# Side-chain choices for a minibinder against a DUF3126 protein

The target is a DUF3126 domain-containing protein from Acetobacteraceae. Its site combines an exposed strand edge, neighboring hydrophobic side chains and several acidic patches.

Target sequence: MADISAAEAPRLQKALRRLLGSPELTVQLPPRKGMSVEIAVAGEVVGTVYRDEDEGEVSYAINMTVLEEDLPPA

Starting 74-residue minibinder: PPPRMPPEVRREARRIARRLGADFVIFVSRREELNRDIIRRRLARRRGLPPDAPIPPSEYNVVPIINIILMLPP

A model of the two together, with the target as the first chain:
Amino acid sequence: MADISAAEAPRLQKALRRLLGSPELTVQLPPRKGMSVEIAVAGEVVGTVYRDEDEGEVSYAINMTVLEEDLPPA
Amino acid sequence: PPPRMPPEVRREARRIARRLGADFVIFVSRREELNRDIIRRRLARRRGLPPDAPIPPSEYNVVPIINIILMLPP
Repeated sequence: MADISAAEAPRLQKALRRLLGSPELTVQLPPRKGMSVEIAVAGEVVGTVYRDEDEGEVSYAINMTVLEEDLPPA
Repeated sequence: PPPRMPPEVRREARRIARRLGADFVIFVSRREELNRDIIRRRLARRRGLPPDAPIPPSEYNVVPIINIILMLPP
């Protein structure tokens, strides 16, 4: 299984909080196996993350969404 | 399984990060399918609808998706 583990998730959360300057960022494990691991900021889900293992290297792929409705008016 | 960025794109991103000595690579794409469920849930919340409310993709109005390939595991 290539899912992010329960032990791995808090470590990834800490790293992402530091890297992105976002102390309210959380990494949220899915309720069912095979569903996406989600990233939330202050309780709002903003993206997904998955563990990638290729050529003996581990990396994390993160996809984050910004909605036009979230942007300030022009 | 959840949709994922194509492996060739992920490999190229890792290659760029290694070449530059970077911990991560950030890029943008229009692959909203990677976050489609999250987009729908965020719009439902913004509009005061139930979290499982159907919202047609034509209403999503997504700014390009932010993709991060993080090279360092926690």

All structures and binding effects here are computed, not measured. Each candidate is built on and compared with the baseline, the best design so far. Mutations always refer to the binder.

## The hydrophobic flanks

Q: Binder F24 rests against target L19, and binder R41 forms a salt bridge with target E38. What do F24I and R41N do?

A: They are predicted to weaken binding greatly, leaving no reliable model of the complex. Asparagine cannot preserve the charge pair, but either mutation could be responsible.

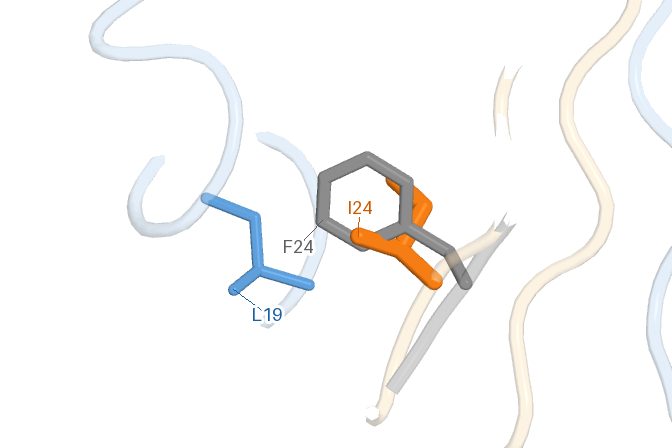
F24I beside target L19, with the old side chain gray, the new one orange and the target blue. Dashes in these pictures mark polar contacts in a single prediction; the discussion ignores those that don't recur across predictions.

Q: What happens when F24A alone removes the ring that meets target L19?

A: The result is a large predicted gain, and F24A enters the baseline. A24 hardly reaches target L19, while binder R4 and R10 gain salt bridges to target D52 and D54, respectively. A small residue may relieve crowding and let the binder settle differently.

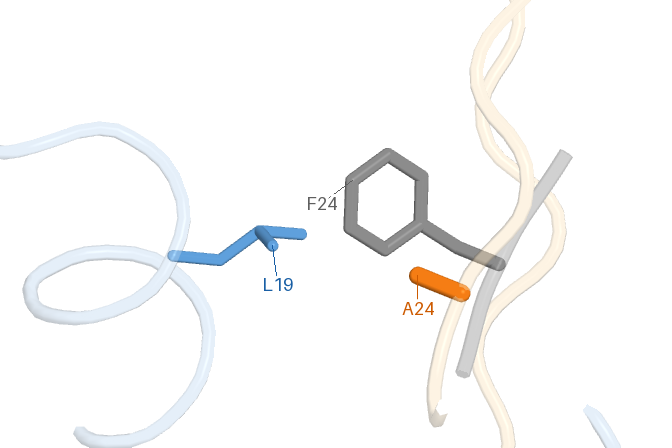
F24A beside target L19.

Q: Binder L43, in helix 2, lies against target L67. How does L43Y fare?

A: It is computed to be strongly unfavorable. Y43 only grazes target E69, and binder N61 and V63 lose backbone hydrogen bonds to target E68 and V66. The larger ring may displace that neighboring loop.

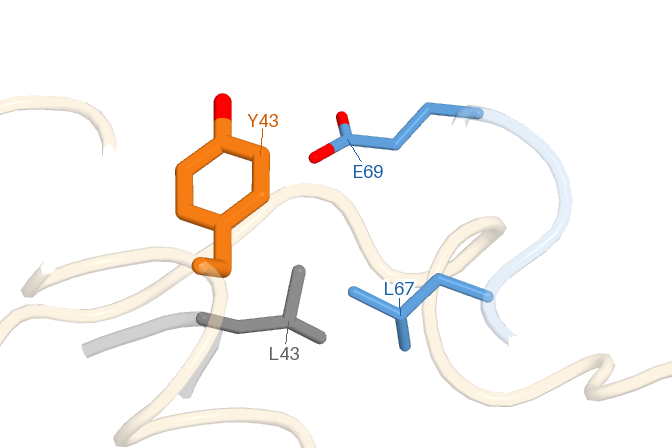
L43Y with target L67 and E69.

## The strand edge and acidic loop

Q: Binder R10 makes salt bridges with target D52 and D54, while binder L70 pairs its backbone with target Y60. What follows from R10I with L70V?

A: A large loss is predicted, and the binder cannot be placed with confidence. Removing the charge or shortening the strand side chain could each contribute.

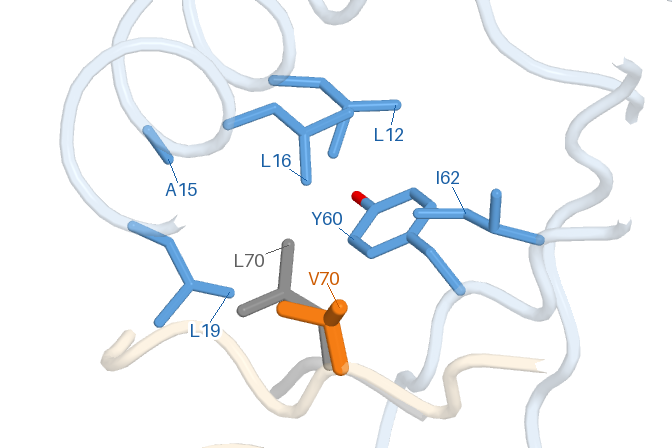
L70V among target L12, A15, L16, L19, Y60 and I62.

Q: Binder L34 contacts target N63, and the binder's terminal P74 brushes target R11. What about L34V with P74I?

A: This candidate is predicted to bind much worse. No dependable arrangement emerges, and the modest original contacts do not explain why.

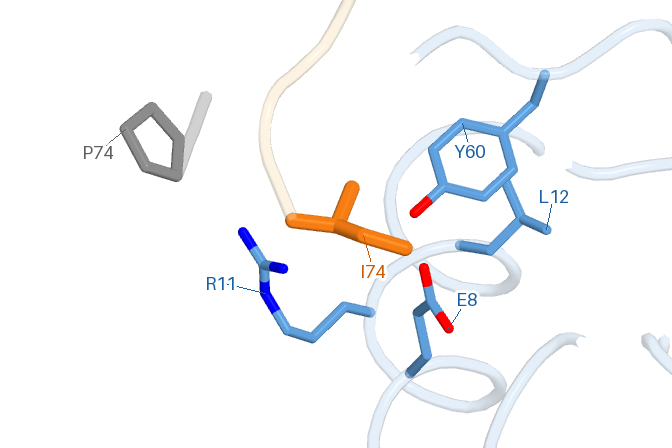
P74I, laid onto the earlier design's pose, near target E8, R11, L12 and Y60.

Q: Binder R18 pairs with the charge of target E57, and binder N67 hydrogen-bonds to target N63. How do R18L and N67L compare?

A: The predicted effect is strongly negative, with the binding geometry uncertain. Leucine can supply neither polar interaction, which may account for it.

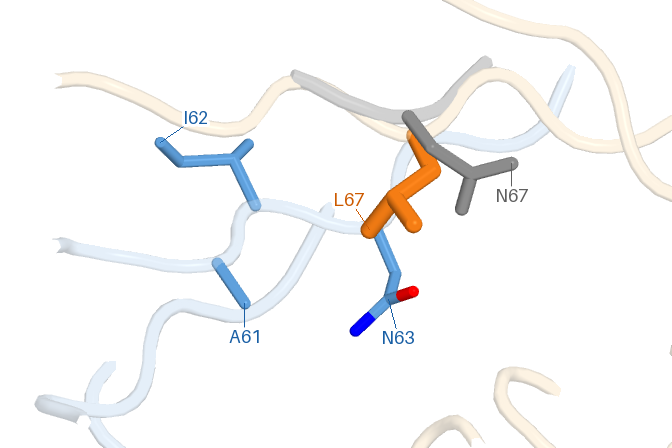
N67L near target A61, I62 and N63.

Q: Binder I68, in strand 2, nestles against target L20 and I62 and pairs with the latter's backbone. What does I68Y do?

A: It is predicted to weaken binding sharply, and no trustworthy complex results. Tyrosine is probably too bulky or too polar for this hydrophobic spot.

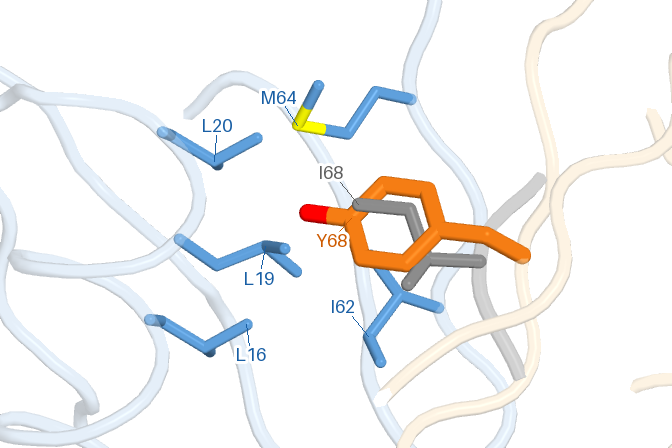
I68Y among target L16, L19, L20, I62 and M64.

Q: Binder I39 touches target T65, and binder I65 touches target N63 and T65. What comes of I39V with I65L?

A: The pair is computed to be unfavorable. Binder V39 only skims the target, binder L65 retains just target T65, and binder L34 and N35 lose contact with target N63. Looser packing over this strand is a plausible cause.

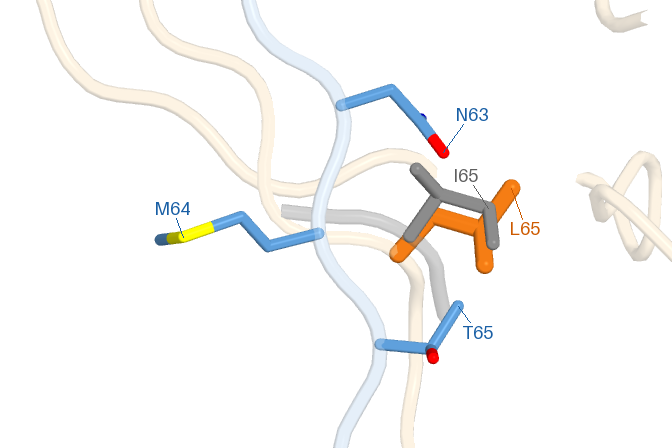
I65L beside target N63, M64 and T65.

Q: Binder R14 forms salt bridges with target D54, E55 and E57, while binder L72 sits against target L12 and Y60. What is the effect of R14Y with L72K?

A: There is a large predicted loss, without a credible docked structure. One mutation removes charge from an acidic patch and the other brings charge to a hydrophobic one, so both are suspect.

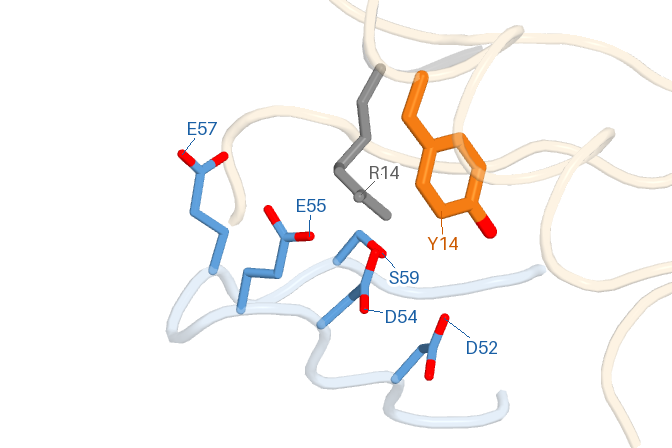
R14Y with target D52, D54, E55, E57 and S59.

Q: The backbone of binder P73 hydrogen-bonds to target R11. How does P73F fare?

A: It is predicted to bind far worse. The binder shifts, F73 meets target S59, and binder R14 loses its salt bridge to target D54. Proline's rigidity may help position the tail.

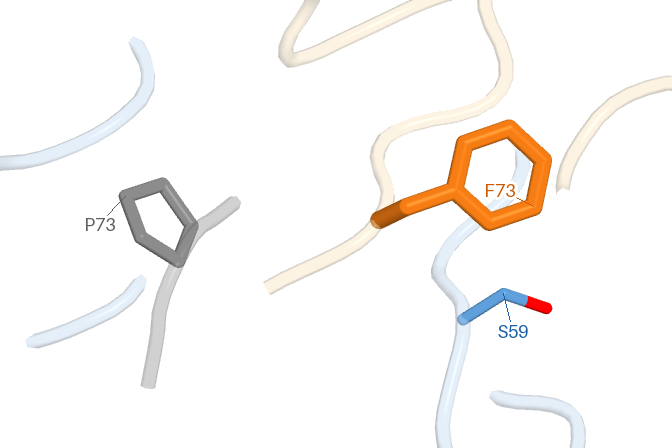
P73F near target S59, with the old binder laid onto the new pose.

## The sheet face and its borders

Q: Binder N35 hydrogen-bonds to target T48, T65 and the N63 backbone, and binder N67 also bonds to target N63. What do N35T and N67H do?

A: They are predicted to strengthen binding, and both join the baseline. Binder T35 lies against target N63 and T65, H67 keeps the bond to target N63, and binder R42 gains contacts with target V46 and T65. Packing may compensate for the lost hydrogen bonds, though neither mutation can be credited alone.

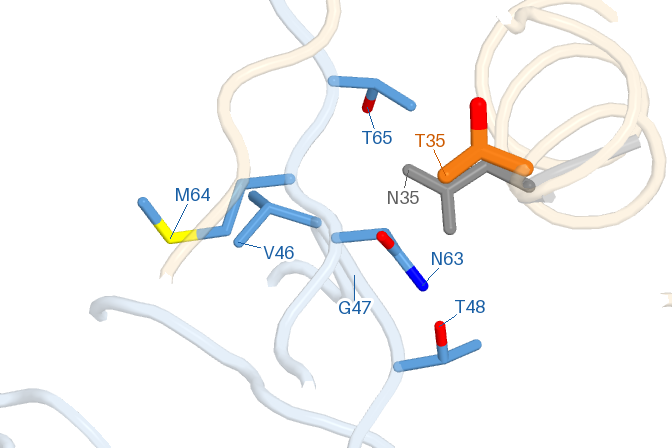
N35T with target G47, T48, N63 and T65.

Q: Binder M5 and R11 make only glancing contact with target N63 and E55, respectively. What happens with M5Y and R11T?

A: The combination is computed to be highly unfavorable, and the binder's placement becomes unclear. Such faint original contacts offer no explanation.

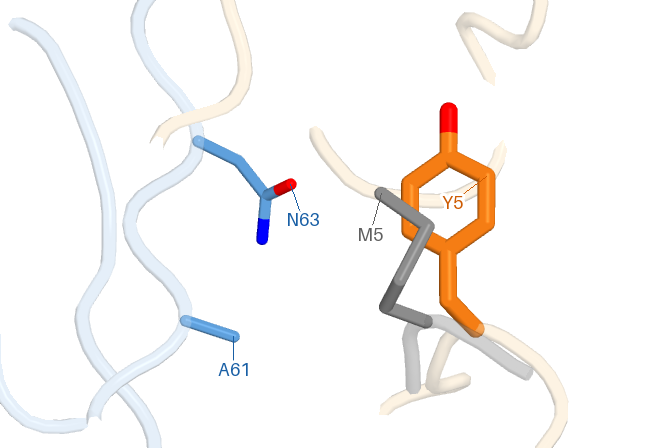
M5Y near target A61 and N63.

Q: Binder T35 meets target N63 and T65, while binder Y60 has no consistent target partner. What about T35L with Y60W?

A: The predicted effect is positive, and both are carried forward. Binder L35 spans target G47, T48, N63, M64 and T65, while W60 still lacks a lasting contact. Leucine may fill this surface more fully, but an indirect contribution from tryptophan remains possible.

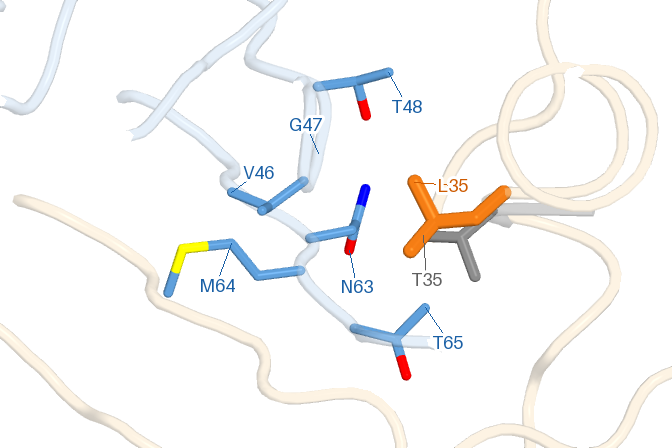
T35L with target G47, T48, N63, M64 and T65.

Q: Binder R41 forms a salt bridge with target E38, and binder I66 both packs and pairs backbones with target M64. What follows from R41P with I66V?

A: A large loss is predicted. The salt bridge disappears, and binder V66 keeps only its backbone bond. Proline may distort helix 2, and valine may be too short to pack.

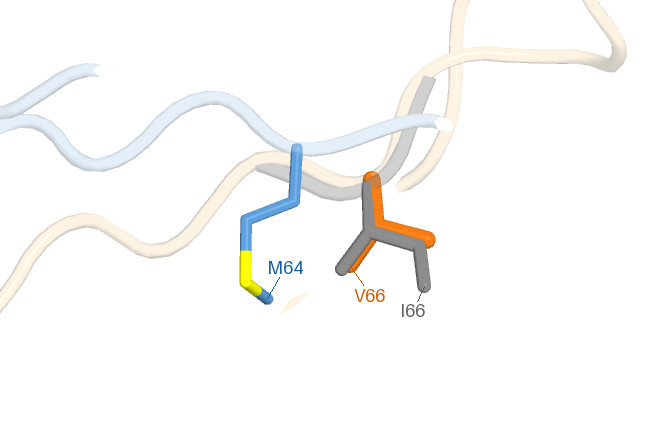
I66V beside target M64.

Q: Binder R10 touches target Y50 and pairs with target D52 and D54, while binder L35 covers the sheet around target T48 and N63. How do R10I and L35N fare?

A: Predicted binding is essentially unchanged, so the baseline stays. Binder I10 contacts target Y50 and D52 without salt bridges, and N35 recovers its hydrogen bonds. Both mutations may be tolerated, or their effects may cancel.

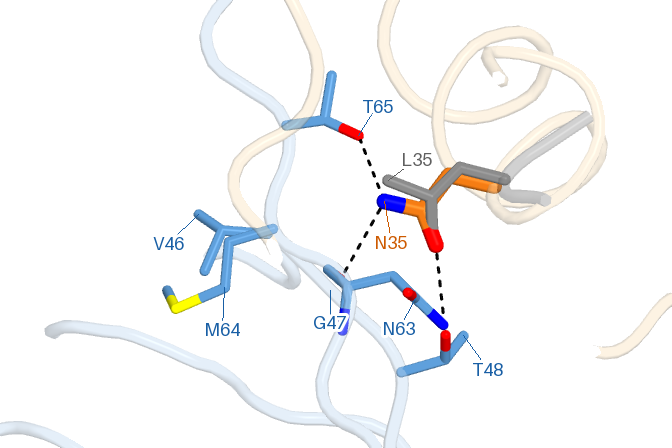
L35N with target G47, T48, N63 and T65.

Q: Binder R4 leans on target M1 and Y50, and binder R41 pairs with target E38. What do R4W and R41K do?

A: This candidate is predicted to bind worse. Binder W4 keeps those contacts and adds target D52, but K41 holds no stable contact. Lysine may lack the reach of arginine, although the mutations are not separated here.

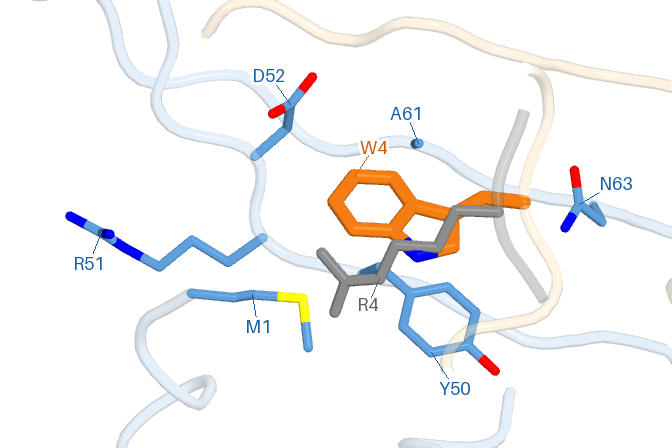
R4W near target M1, Y50, R51 and D52.

## Both faces of the pairing strand

Q: Binder H67 hydrogen-bonds to target N63, and binder I68 fits against target L20 and I62. What comes of H67I with I68M?

A: The predicted effect is strongly negative. Binder I67 loses the hydrogen bond, while M68 keeps its contacts and adds target L19. The missing polar partner or methionine's flexibility could be the cost.

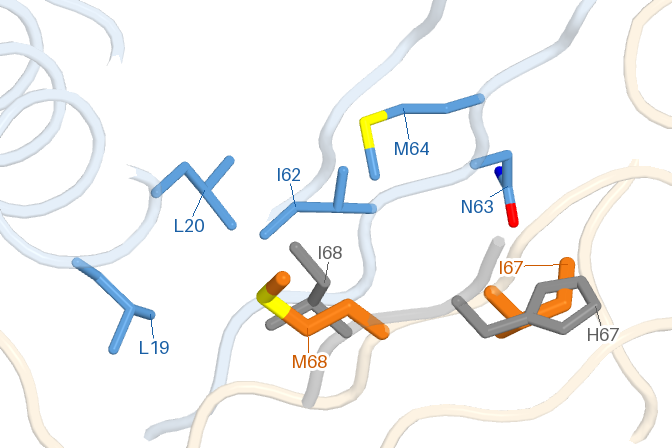
I68M and H67I with target L19, L20, I62, N63 and M64.

Q: Binder I69 rests on target A61, and binder P73 lightly touches target Y60. How do I69W and P73W compare?

A: They are predicted to weaken binding greatly. Binder W69 adds target Y50 and D52, W73 scarcely meets target R11, and binder V62 loses contact with target T65 and V66. The added bulk may disturb the fit along the strand.

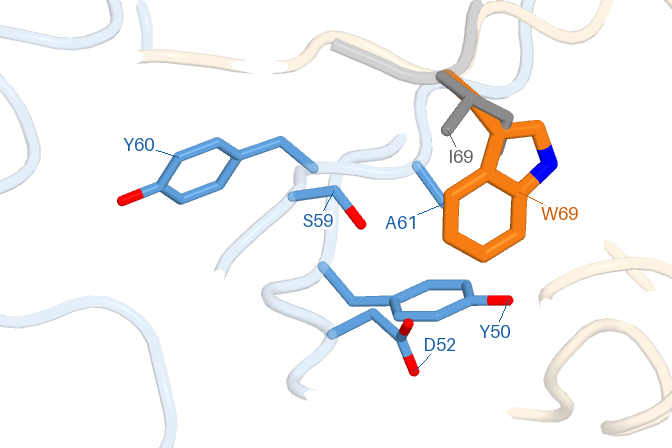
I69W among target Y50, D52, S59, Y60 and A61.

## The whole interface

The best design carries F24A, N35L, Y60W and N67H. It is predicted to bind far better than the start, with a confidently modelled interface.

Final sequence: PPPRMPPEVRREARRIARRLGADAVIFVSRREELLRDIIRRRLARRRGLPPDAPIPPSEWNVVPIIHIILMLPP

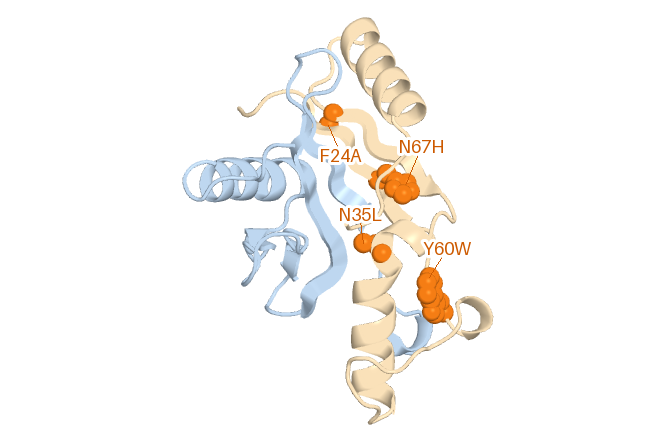
The final complex, with the target pale blue, the binder pale orange and side chains that differ from the start as orange spheres.

The predictions favor a binder strand whose I66, I68 and L70 pair with the backbone of target M64, I62 and Y60. They favor keeping the binder's aliphatic side chains at 65, 66 and 68 through 70, with a hydrogen-bonding residue at 67 facing target N63. Alanine at binder position 24 is the only gain traced to a single mutation.

On binder helix 2, the favored pattern is aliphatic packing from L34, L35, I38, I39 and L43, although position 35 also accommodates asparagine. Binder arginines at 14, 18, 41, 42 and 46 complement the acidic patches, while R10 appears replaceable in at least one setting.

The clearest things to avoid are aromatic replacements at binder positions 43, 68 and 73. Paired mutations also argue, less directly, against replacing binder R14 or R41, making position 67 nonpolar, or shortening the strand's hydrophobic side chains.